# Designing an antibody Fv against a HicB family antitoxin

The target is a type II toxin-antitoxin system HicB family antitoxin from an Actinomycetes bacterium.

Target sequence: MKEVFTAQALRDGKWWVVSIEGTGKTQGKTLREAKEMAVDMISLFHELDATDFEVELIPVLPIKLDKEVKAARAAIVDLELRQIRVAKKSRKAAQDLVQAAGLTGKDAAEVLGISAQRVSQLLRADG

Starting Fv, with heavy (HC) and light (LC) chains each numbered sequentially: VH: QVQLVESGGGLVQPGGSLRLSCAASGLTISKYPSNWVRQAPGKGLEWVSVIAYKDRTNYADSVKGRFTISRHNSKNTLYLEMNSLRPEDTAVYYCARYDSKYPPGFDVWGQGTTVTVSS VL: DIQLTQSPSSLSASVGDRVTITCQASQDIHIDVNWYQQKPGKAPKLLIYDTSKLHTGVPSRFSASGSGTDFTFTISSLQPEDIATYYCQHQNLKNPLVWTFGGGTKVEIK

Folding the sequences together gives this model.
Amino acid sequence: MKEVFTAQALRDGKWWVVSIEGTGKTQGKTLREAKEMAVDMISLFHELDATDFEVELIPVLPIKLDKEVKAARAAIVDLELRQIRVAKKSRKAAQDLVQAAGLTGKDAAEVLGISAQRVSQLLRADG
Amino acid sequence: QVQLVESGGGLVQPGGSLRLSCAASGLTISKYPSNWVRQAPGKGLEWVSVIAYKDRTNYADSVKGRFTISRHNSKNTLYLEMNSLRPEDTAVYYCARYDSKYPPGFDVWGQGTTVTVSS
Amino acid sequence: DIQLTQSPSSLSASVGDRVTITCQASQDIHIDVNWYQQKPGKAPKLLIYDTSKLHTGVPSRFSASGSGTDFTFTISSLQPEDIATYYCQHQNLKNPLVWTFGGGTKVEIK
């Protein structure tokens, strides 16, 4: 299990100023560069190879913006989960309509309110 | 108990060379960024050079190309090879450990060794 | 690169006086500074780290604060043993293997 270091990135003009708990400060132009600089600094001052630890870089945002970002991220995750659930329900309904009730793919599509091509995709089975 | 002791200073003519040593006891030189910091007579502190993990080094612009930092880990000793010496290199040279953990800073210093570059 | 300018370069004060030293960074960035004491003929000694935190064993009469470009070091009641030159210092943000010291402030007793 790799050791994890926490670093906070504060926007200061065009730079991200990175504060690494127990190590010091550095900077980068982007969050990617800031993380790279944090990895390098930890390696130098804790005597670790870059492959032996991970850095959790946390951007510091104003409270209102932070809440907005967290809400947006939660909504993105919720959408992903809902998409999985819809795909499951659609596949089961298409299977029941065609395989159990004996409808054609065209009639199953009409009943489900989707394209016949989409019904064919949902019913695509091994051999 | 923790100690850094510098040696190798002396009087040298411009263009000459010296090698400074810093022997460590009570600490392991290879576990910390190890530094040379100098102080010209009547002047302030000037960072000179560092050697850190995997022998990564850096130098102040004023000494780049003329000074070489190194260490011998089994002897627990830090070195500074000084070539092409100039009168402005006249200073007391300290070795110093930088500790990045709490408290971060130059927390252990030697007593210094004096280098005088003069005709 | 950030330069550190200390003020004043020297001062004289009486025992018991409050002494204040400033260190000004050349740019307004989120840096921390350390403070060192160097007594005559001796190596420097770390007093204050991370702008305001006392190193172990440092008397409580020493304090420091600051942010942005302006950093202050204070001795609340000057003692004879506090005769020294005081330096601020920071670690370069672009290259963590580069350090810069301020020019120093010499403190003497009247």
């Amino acid at each position: 299990m790799k050791e994890v270091f926490t670093a906070q990135a504060l926007r200061d003009g065009k730079w991200w100023v990175v504060s690494i708990e127990g190590t010091g400060k550095t900077q980068g132009k982007t969050l990617r560069e800031a993380k790279e600089m944090a990895v390098d600094m930890i390696s130098l001052f804790h005597e670790l190879d870059a492959t032996d630890f991970e850095v959790e870089l946390i951007p510091v945002l104003p409270i209102k913006l932070d809440k907005e970002v967290k809400a947006a991220r939660a909504a993105i995750v919720d959408l992903e989960l809902r998409q999985i659930r819809v795909a499951k329900k659609s596949r089961k309904a298409a299977q029941d309509l065609v395989q159990a009730a004996g409808l054609t793919g065209k009639d199953a599509a009409e009943v489900l309110g989707i394209s016949a091509q989409r019904v064919s995709q949902l019913l695509r089975a091994d051999g | 108990q923790v100690q850094l002791v510098e040696s190798g200073g002396g009087l040298v003519q411009p263009g000459g060379s010296l090698r400074l040593s810093c022997a460590a006891s009570g600490l392991t030189i290879s576990k910390y960024p190890s530094n040379w910091v100098r102080q010209a007579p009547g002047k302030g502190l000037e960072w000179v050079s560092v050697i850190a993990y995997k022998d990564r080094t850096n130098y102040a612009d004023s000494v780049k190309g003329r000074f070489t930092i190194s260490r011998h880990n089994s002897k627990n000793t830090l070195y500074l090879e000084m070539n092409s010496l100039r009168p402005e290199d006249t200073a007391v040279y300290y070795c110093a450990r930088y500790d990045s953990k709490y408290p971060p800073g130059f927390d252990v210093w030697g007593q210094g060794t004096t280098v005088t570059v003069s005709s | 690169d950030i330069q550190l300018t200390q003020s004043p370069s020297s001062l004289s004060a009486s025992v018991g006086d409050r002494v204040t030293i400033t260190c000004q960074a050349s740019q307004d960035i989120h840096i921390d500074v350390n403070w060192y004491q160097q007594k005559p003929g001796k190596a420097p000694k770390l007093l204050i780290y991370d702008t305001s935190k006392l190193h172990t064993g440092v008397p409580s009469r020493f304090s420091a604060s600051g942010s942005g470009t302006d950093f202050t070091f204070t001795i609340s009641s000057l003692q004879p043993e506090d005769i020294a030159t005081y330096y601020c210092q920071h670690q370069n943000l672009k290259n963590p293997l580069v350090w810069t010291f301020g020019g120093g402030t010499k403190v003497e007793i009247k």

All structures and outcomes here are computed predictions, untested by experiment.

## CDR-L1 and the CDR3 loops

Problem: LC Ile29, in CDR-L1, grazes target Asp12. Does the Ile29 to Arg variant show enhanced predicted affinity over the starting design?

Solution: Yes, greatly enhanced, and it becomes the running best. The arginine forms a salt bridge with target Asp12, packs on Trp15 and hydrogen-bonds to Gln27. Its long, positively charged side chain probably suits this mix of acidic, aromatic and polar neighbours.

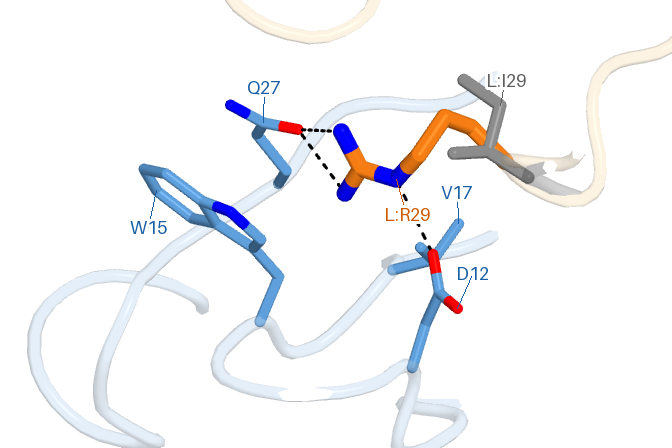
LC Ile29 to Arg beside target Asp12, Trp15, Val17 and Gln27, with the old side chain gray, the new one orange and target residues blue. Here and below, any dashes link polar atoms that lie close in one sampled model; a bond that most other predictions lack is treated as absent in the text.

Problem: HC Pro103, in CDR-H3, has no steady target contact. What does Pro103 to Val do to the modelled strength of the complex?

Solution: Nothing notable, so the running best stands. Valine also stays clear of the target, and a new salt bridge between LC Lys53 and target Glu21 brings no evident gain.

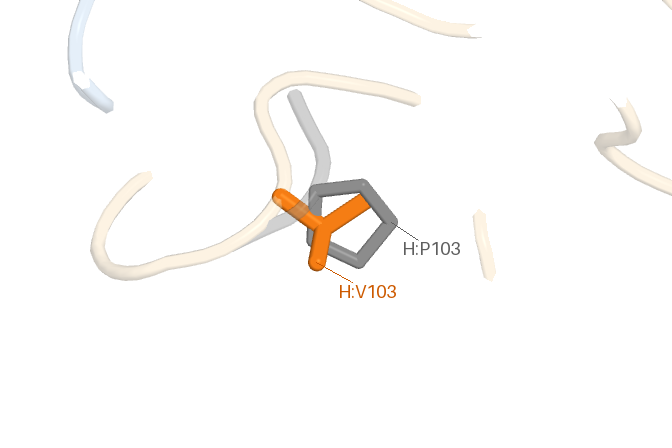
HC Pro103 to Val, with no target residue close enough to draw.

Problem: LC Asn92, in CDR-L3, only brushes target Lys25. Good or bad for predicted binding: Asn92 to Trp?

Solution: Neither, and it is not kept. Tryptophan makes the same faint contact, so its extra surface apparently goes unused.

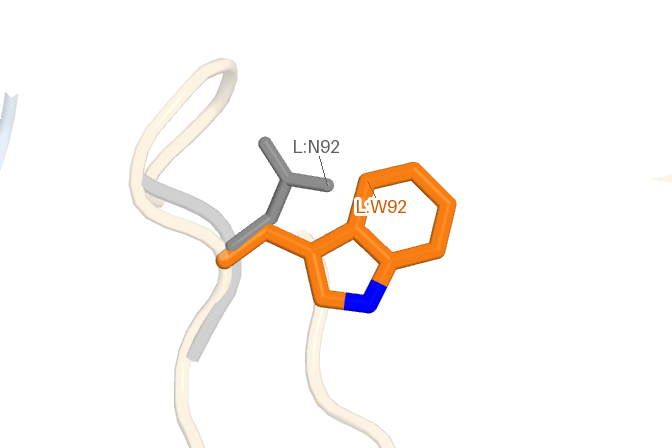
LC Asn92 to Trp, with no target residue within drawing range.

## Around the target's helix

Problem: HC Lys54 pairs with target Asp49, HC Tyr98 packs on Phe45, and LC Asp28 grazes Asp12. With HC Lys54 to Arg, HC Tyr98 to Ala and LC Asp28 to Val, is the variant expected to hold on more tightly?

Solution: Seemingly not; its grip loosens sharply, and it is discarded. The model cannot place it confidently on the target. Alanine may leave a gap beside target Phe45, but the substitutions cannot be separated here.

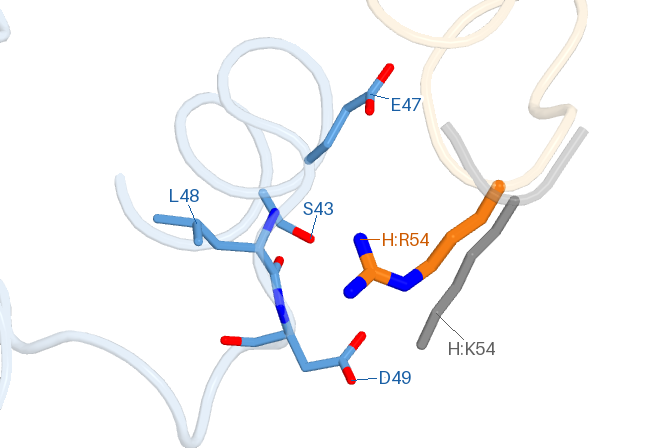
HC Lys54 to Arg, laid onto the earlier design's pose, near target Ser43, Glu47, Leu48 and Asp49.

Problem: HC Pro33 rests on target Phe45. In CDR-H2, HC Tyr53 packs on target Leu44, Glu47 and Leu48 and hydrogen-bonds to Asp49, while HC Arg56 pairs with Asp40 and touches Leu44. Is predicted binding preserved with HC Pro33 to Ile, Tyr53 to Arg and Arg56 to Leu?

Solution: No, it is greatly reduced, and the running best stays. HC Ile33 and Leu56 keep the hydrophobic contacts, but the salt bridge to target Asp40 disappears and HC Arg53 packs only on Glu47. Losing both the aromatic ring and the charge pair plausibly loosens the hold on the helix.

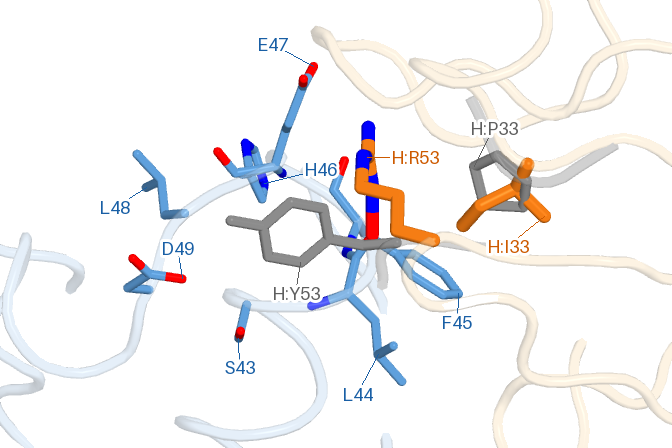
HC Tyr53 to Arg and Pro33 to Ile beside target Ser43 through Asp49.

## Along the target's strands

Problem: LC Leu93, in CDR-L3, packs along target Lys25, Thr26 and Gln27, making backbone hydrogen bonds to Thr26 and Gln27. Is predicted binding impaired by Leu93 to Ser?

Solution: Yes, severely, so leucine stays. Serine still hydrogen-bonds to target Thr26 and Gln27 but loses the Lys25 packing, and LC Arg29 loses its contacts too. Leucine's bulk may seat both light-chain loops against the strands.

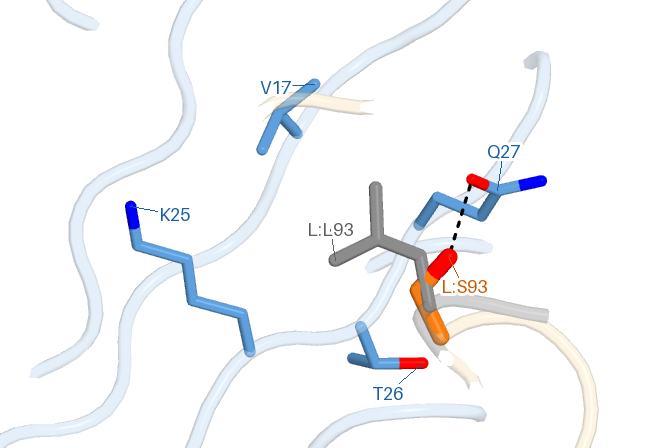
LC Leu93 to Ser beside target Val17, Lys25, Thr26 and Gln27.

Problem: HC Tyr98 packs on target Phe45, and HC Pro103 has no steady partner. LC His30 lies on target Leu10, Asp12 and Val17, with a backbone bond to Lys25. Do HC Tyr98 to Arg, HC Pro103 to Val and LC His30 to Leu enhance predicted affinity over the running best?

Solution: Yes, and all three are carried forward. HC Arg98 hydrogen-bonds to the backbone of target Gly22 and Thr23, while HC Val103 grazes Gly22. LC Leu30 keeps histidine's contacts and adds a backbone bond to target Asp12. Valine alone was neutral, so the arginine's reach or the leucine's hydrophobic fit may matter more, though neither is isolated.

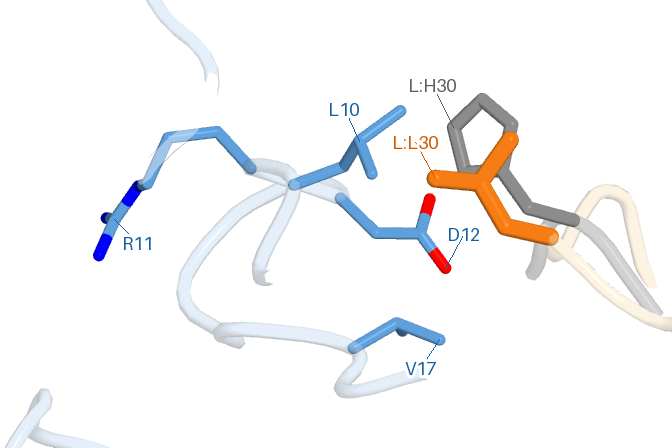
LC His30 to Leu beside target Leu10, Arg11, Asp12 and Val17.

Problem: HC Lys101 pairs with target Glu3 and packs on His46. LC Lys94 brushes target Thr26, Gln27 and Met37, and LC Trp99 packs on Phe45. What do HC Lys101 to Ser, LC Lys94 to Tyr and LC Trp99 to Tyr do to the modelled strength of the complex?

Solution: They weaken it greatly and are dropped. No reliable pose emerges, so contacts cannot explain the result. Lost charge and altered ring packing are both possible causes.

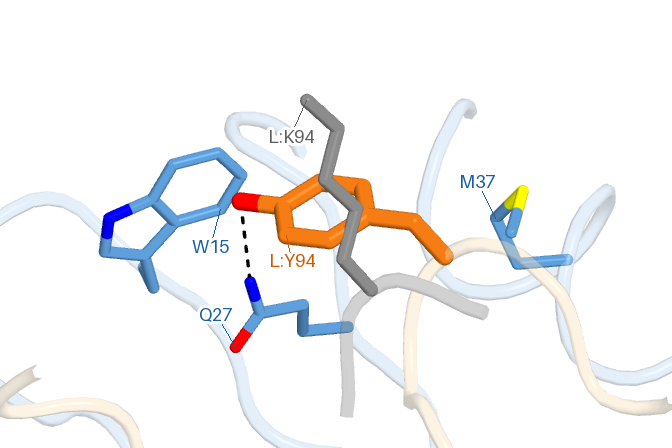
LC Lys94 to Tyr near target Trp15, Gln27 and Met37.

Problem: LC Arg29 engages target Asp12, Trp15 and Gln27. Good or bad for predicted binding: Arg29 to Phe?

Solution: Very bad, so arginine remains. Phenylalanine merely grazes target Asp12, and neighbouring LC Leu30 loses its backbone bond to that residue. Like the original isoleucine, it offers no charge or side-chain hydrogen bond, suggesting that hydrophobic bulk is insufficient here.

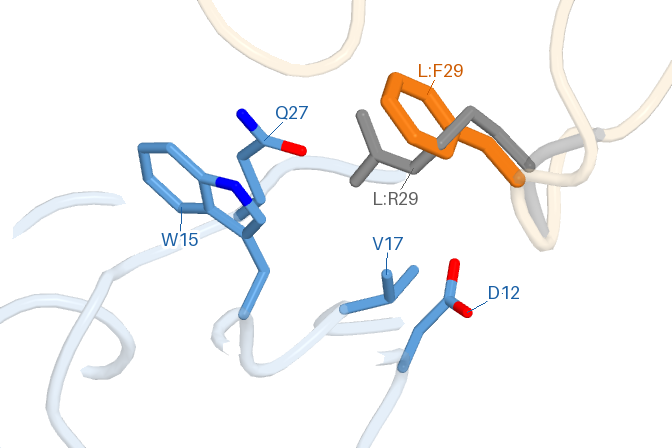
LC Arg29 to Phe beside target Asp12, Trp15, Val17 and Gln27.

Problem: HC Pro104 packs on target Gly22. LC Leu30 covers target Leu10, Asp12 and Val17, and LC Asp32 pairs with Lys25. With HC Pro104 to His, LC Leu30 to His and LC Asp32 to Tyr, is a tighter hold expected?

Solution: Seemingly not; the grip loosens greatly, and the variant is set aside. HC His104 skims target Thr23 and Gly24, LC His30 packs only on Asp12, and LC Tyr32 touches Lys25 without a salt bridge. LC Arg29 also loses target Asp12 and Gln27. Histidine sat well at LC position 30 earlier, so the lost charge pair or the CDR-H3 change may contribute.

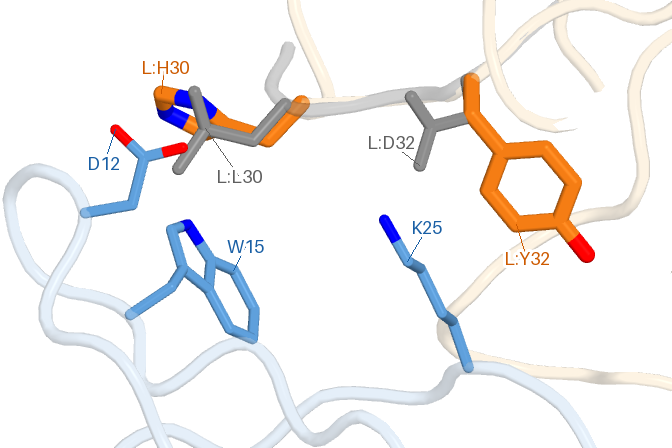
LC Leu30 to His and Asp32 to Tyr near target Asp12, Trp15 and Lys25, with the old binder laid onto the new pose.

## The rim of the interface

Problem: In CDR-H1, HC Lys31 brushes target Phe45, His46 and Glu47, while HC Ser34 has no steady contact. LC Lys94 grazes target Thr26, Gln27 and Met37. Is predicted binding preserved with HC Lys31 to Asn, HC Ser34 to Met and LC Lys94 to Ser?

Solution: Preserved and improved, making this the running best. LC Ser94 hydrogen-bonds to target Gln27, HC Asn31 grazes Glu47, and HC Met34 stays off the target. HC Ser100 gains contacts with target Thr23 and Phase45's side chain and backbone, so the benefit may be indirect. No single substitution can be credited.

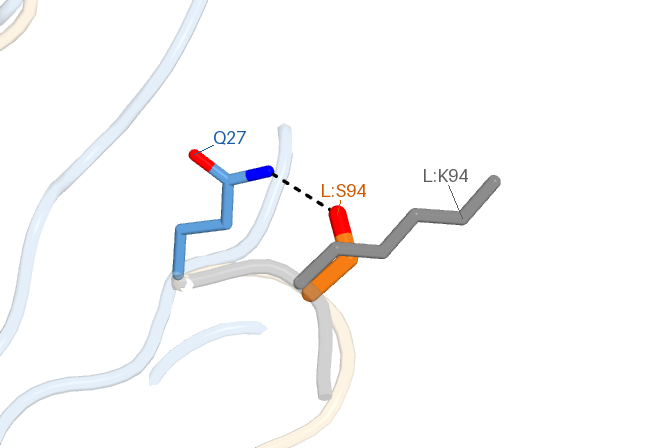
LC Lys94 to Ser beside target Gln27.

Problem: HC Asn31 lightly touches target Glu47. Is predicted binding impaired by Asn31 to His?

Solution: No, it is preserved, and the running best is unchanged. Histidine only skims target Phe45 and Glu47, probably too lightly to matter.

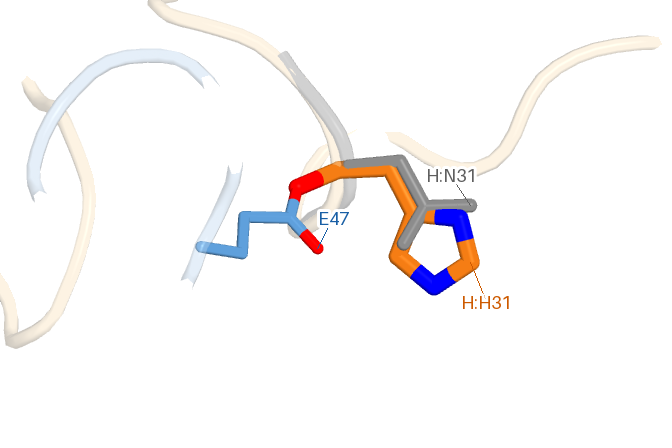
HC Asn31 to His beside target Glu47.

Problem: HC Lys54, in CDR-H2, forms a salt bridge with target Asp49. Does Lys54 to Arg alone enhance predicted affinity over the running best?

Solution: No, it is comparable, and lysine stays. Arginine makes the same bridge, so either positive side chain seems to serve. This points to its companion substitutions as the cause of the earlier collapse.

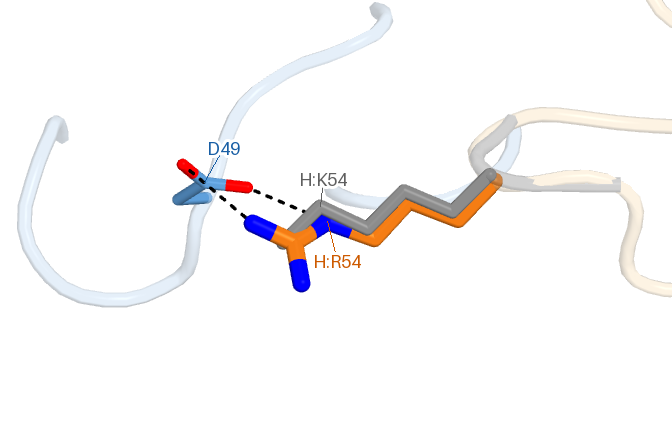
HC Lys54 to Arg beside target Asp49.

Problem: HC Lys54 pairs with target Asp49, HC Tyr102 brushes Gly22, and LC Pro96 packs on Met41. What do HC Lys54 to Arg, HC Tyr102 to His and LC Pro96 to Ile do to the modelled strength of the complex?

Solution: Nothing notable, and none is kept. The salt bridge persists, HC His102 makes a backbone bond with target Gly22, and LC Ile96 spreads over Thr26, Met41, Leu44 and Phe45. However, LC Trp99 loses target Phe45, so gains and losses may cancel.

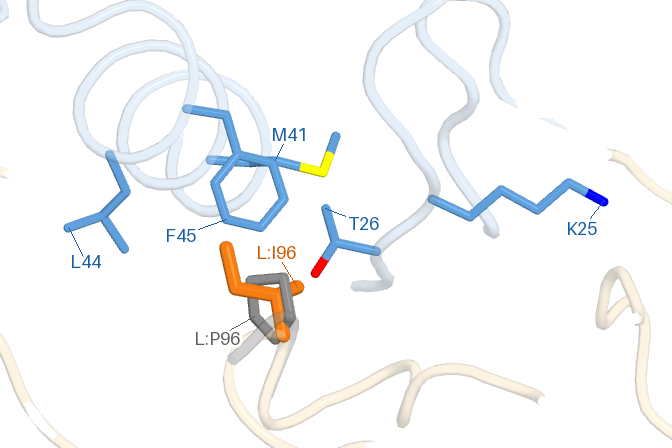
LC Pro96 to Ile among target Lys25, Thr26, Met41, Leu44 and Phe45.

Problem: LC Ser94 hydrogen-bonds to target Gln27. Good or bad for predicted binding: Ser94 to Gly?

Solution: Neither, and serine is retained. Glycine only grazes target Gln27 and Met37, suggesting that the hydrogen bond contributes little.

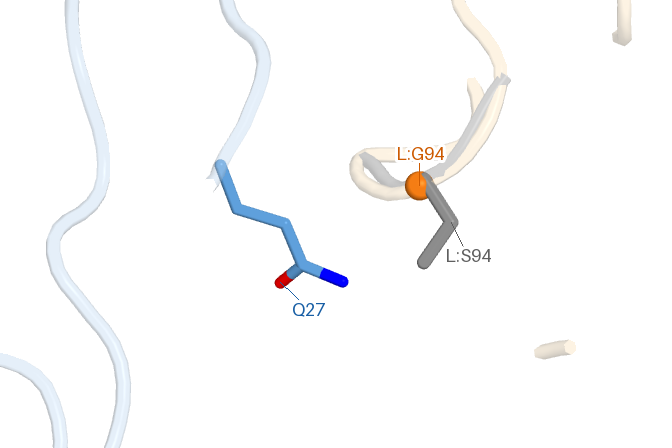
LC Ser94 to Gly beside target Gln27.

## Heavy-chain loops at the helix end

Problem: HC Tyr53 contacts target Ser43, Leu44, Glu47, Leu48 and Asp49. HC Lys101 touches target Gly22 and His46 and pairs with Glu47. LC Leu93 lies along target Val17 and Lys25 through Gln27. With HC Tyr53 to Ala, HC Lys101 to Tyr and LC Leu93 to Ser, is a tighter hold expected?

Solution: Seemingly not; the grip is far looser, and the variant is dropped. HC Ala53 packs only on target His46, HC Tyr101 skims Glu21 and Gly22, and LC Ser93 keeps just a backbone bond to Thr26. The serine was costly alone, so the heavy-chain substitutions' share is uncertain.

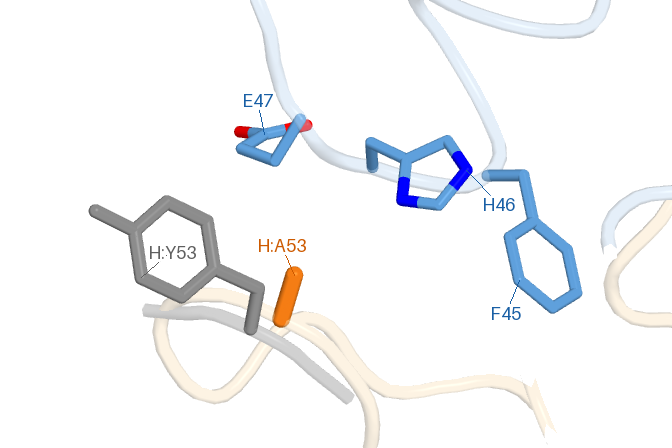
HC Tyr53 to Ala near target Phe45, His46 and Glu47, with the old binder laid onto the new pose.

Problem: HC Asn31 grazes target Glu47, and HC Pro33 packs on Phe45. HC Ser100 packs on target Phe45 and hydrogen-bonds to Thr23, Phe45 and His46. Is predicted binding preserved with HC Asn31 to Asp, Pro33 to Phe and Ser100 to Gly?

Solution: No, it is greatly reduced, and none is kept. HC Phe33 packs on target Leu44 and Phe45, but HC Gly100 retains only the Thr23 bond. HC Asp31 sits near the like-charged target Glu47, which loses its bridge to HC Lys101. Repulsion and lost hydrogen bonds are plausible contributors.

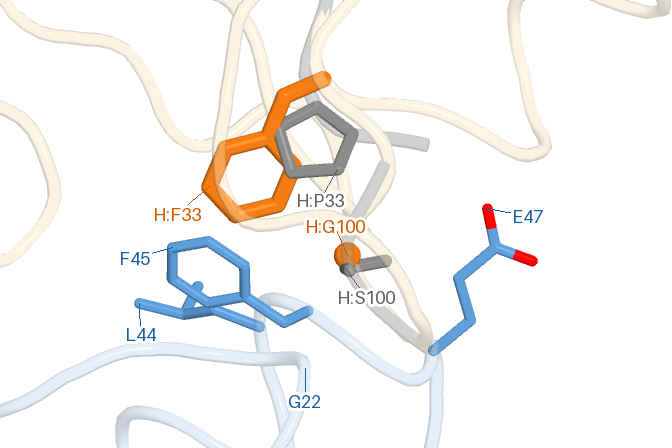
HC Ser100 to Gly and Pro33 to Phe near target Gly22, Leu44, Phe45 and Glu47.

## What the target wants

The best design overall carries HC Asn31, Met34, Arg98 and Val103 with LC Arg29, Leu30 and Ser94. It is predicted to bind far better than the start, with a confidently modelled interface.

Its sequence: VH: QVQLVESGGGLVQPGGSLRLSCAASGLTISNYPMNWVRQAPGKGLEWVSVIAYKDRTNYADSVKGRFTISRHNSKNTLYLEMNSLRPEDTAVYYCARRDSKYVPGFDVWGQGTTVTVSS VL: DIQLTQSPSSLSASVGDRVTITCQASQDRLIDVNWYQQKPGKAPKLLIYDTSKLHTGVPSRFSASGSGTDFTFTISSLQPEDIATYYCQHQNLSNPLVWTFGGGTKVEIK

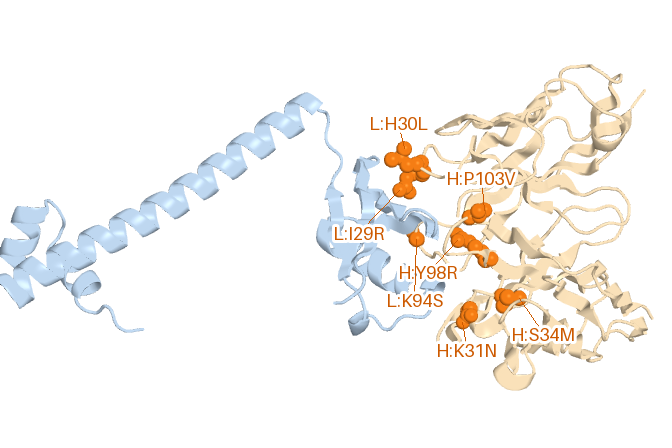
The final complex, with the target pale blue, the binder pale orange and side chains that differ from the start as orange spheres.

The clearest preferences, each isolated by a single substitution, lie on the target's strands. The predictions favor arginine at LC position 29, facing target Asp12, Trp15 and Gln27, and leucine at LC position 93, along Lys25 through Gln27. Combined substitutions also suggest keeping hydrophobic LC Leu30 over target Leu10 and Val17, and acidic LC Asp32 opposite Lys25.

Around the helix, the favored designs cover target Leu44 and Phe45 with HC Pro33 and Tyr53 and LC Leu97 and Trp99. HC Arg98 and Ser100 hydrogen-bond to the target's backbone, while positive side chains at HC positions 54, 56 and 101 meet target Asp49, Asp40 and Glu47. Most of this evidence comes from groups of substitutions.

The predictions disfavor a purely hydrophobic residue at LC position 29 and serine at LC position 93. Less certainly, they argue against shrinking HC residues 53, 98 or 100, removing charge pairs, or placing an acid beside target Glu47. Adding bulk where the binder hardly reaches the target, as at LC position 92, brings no predicted gain.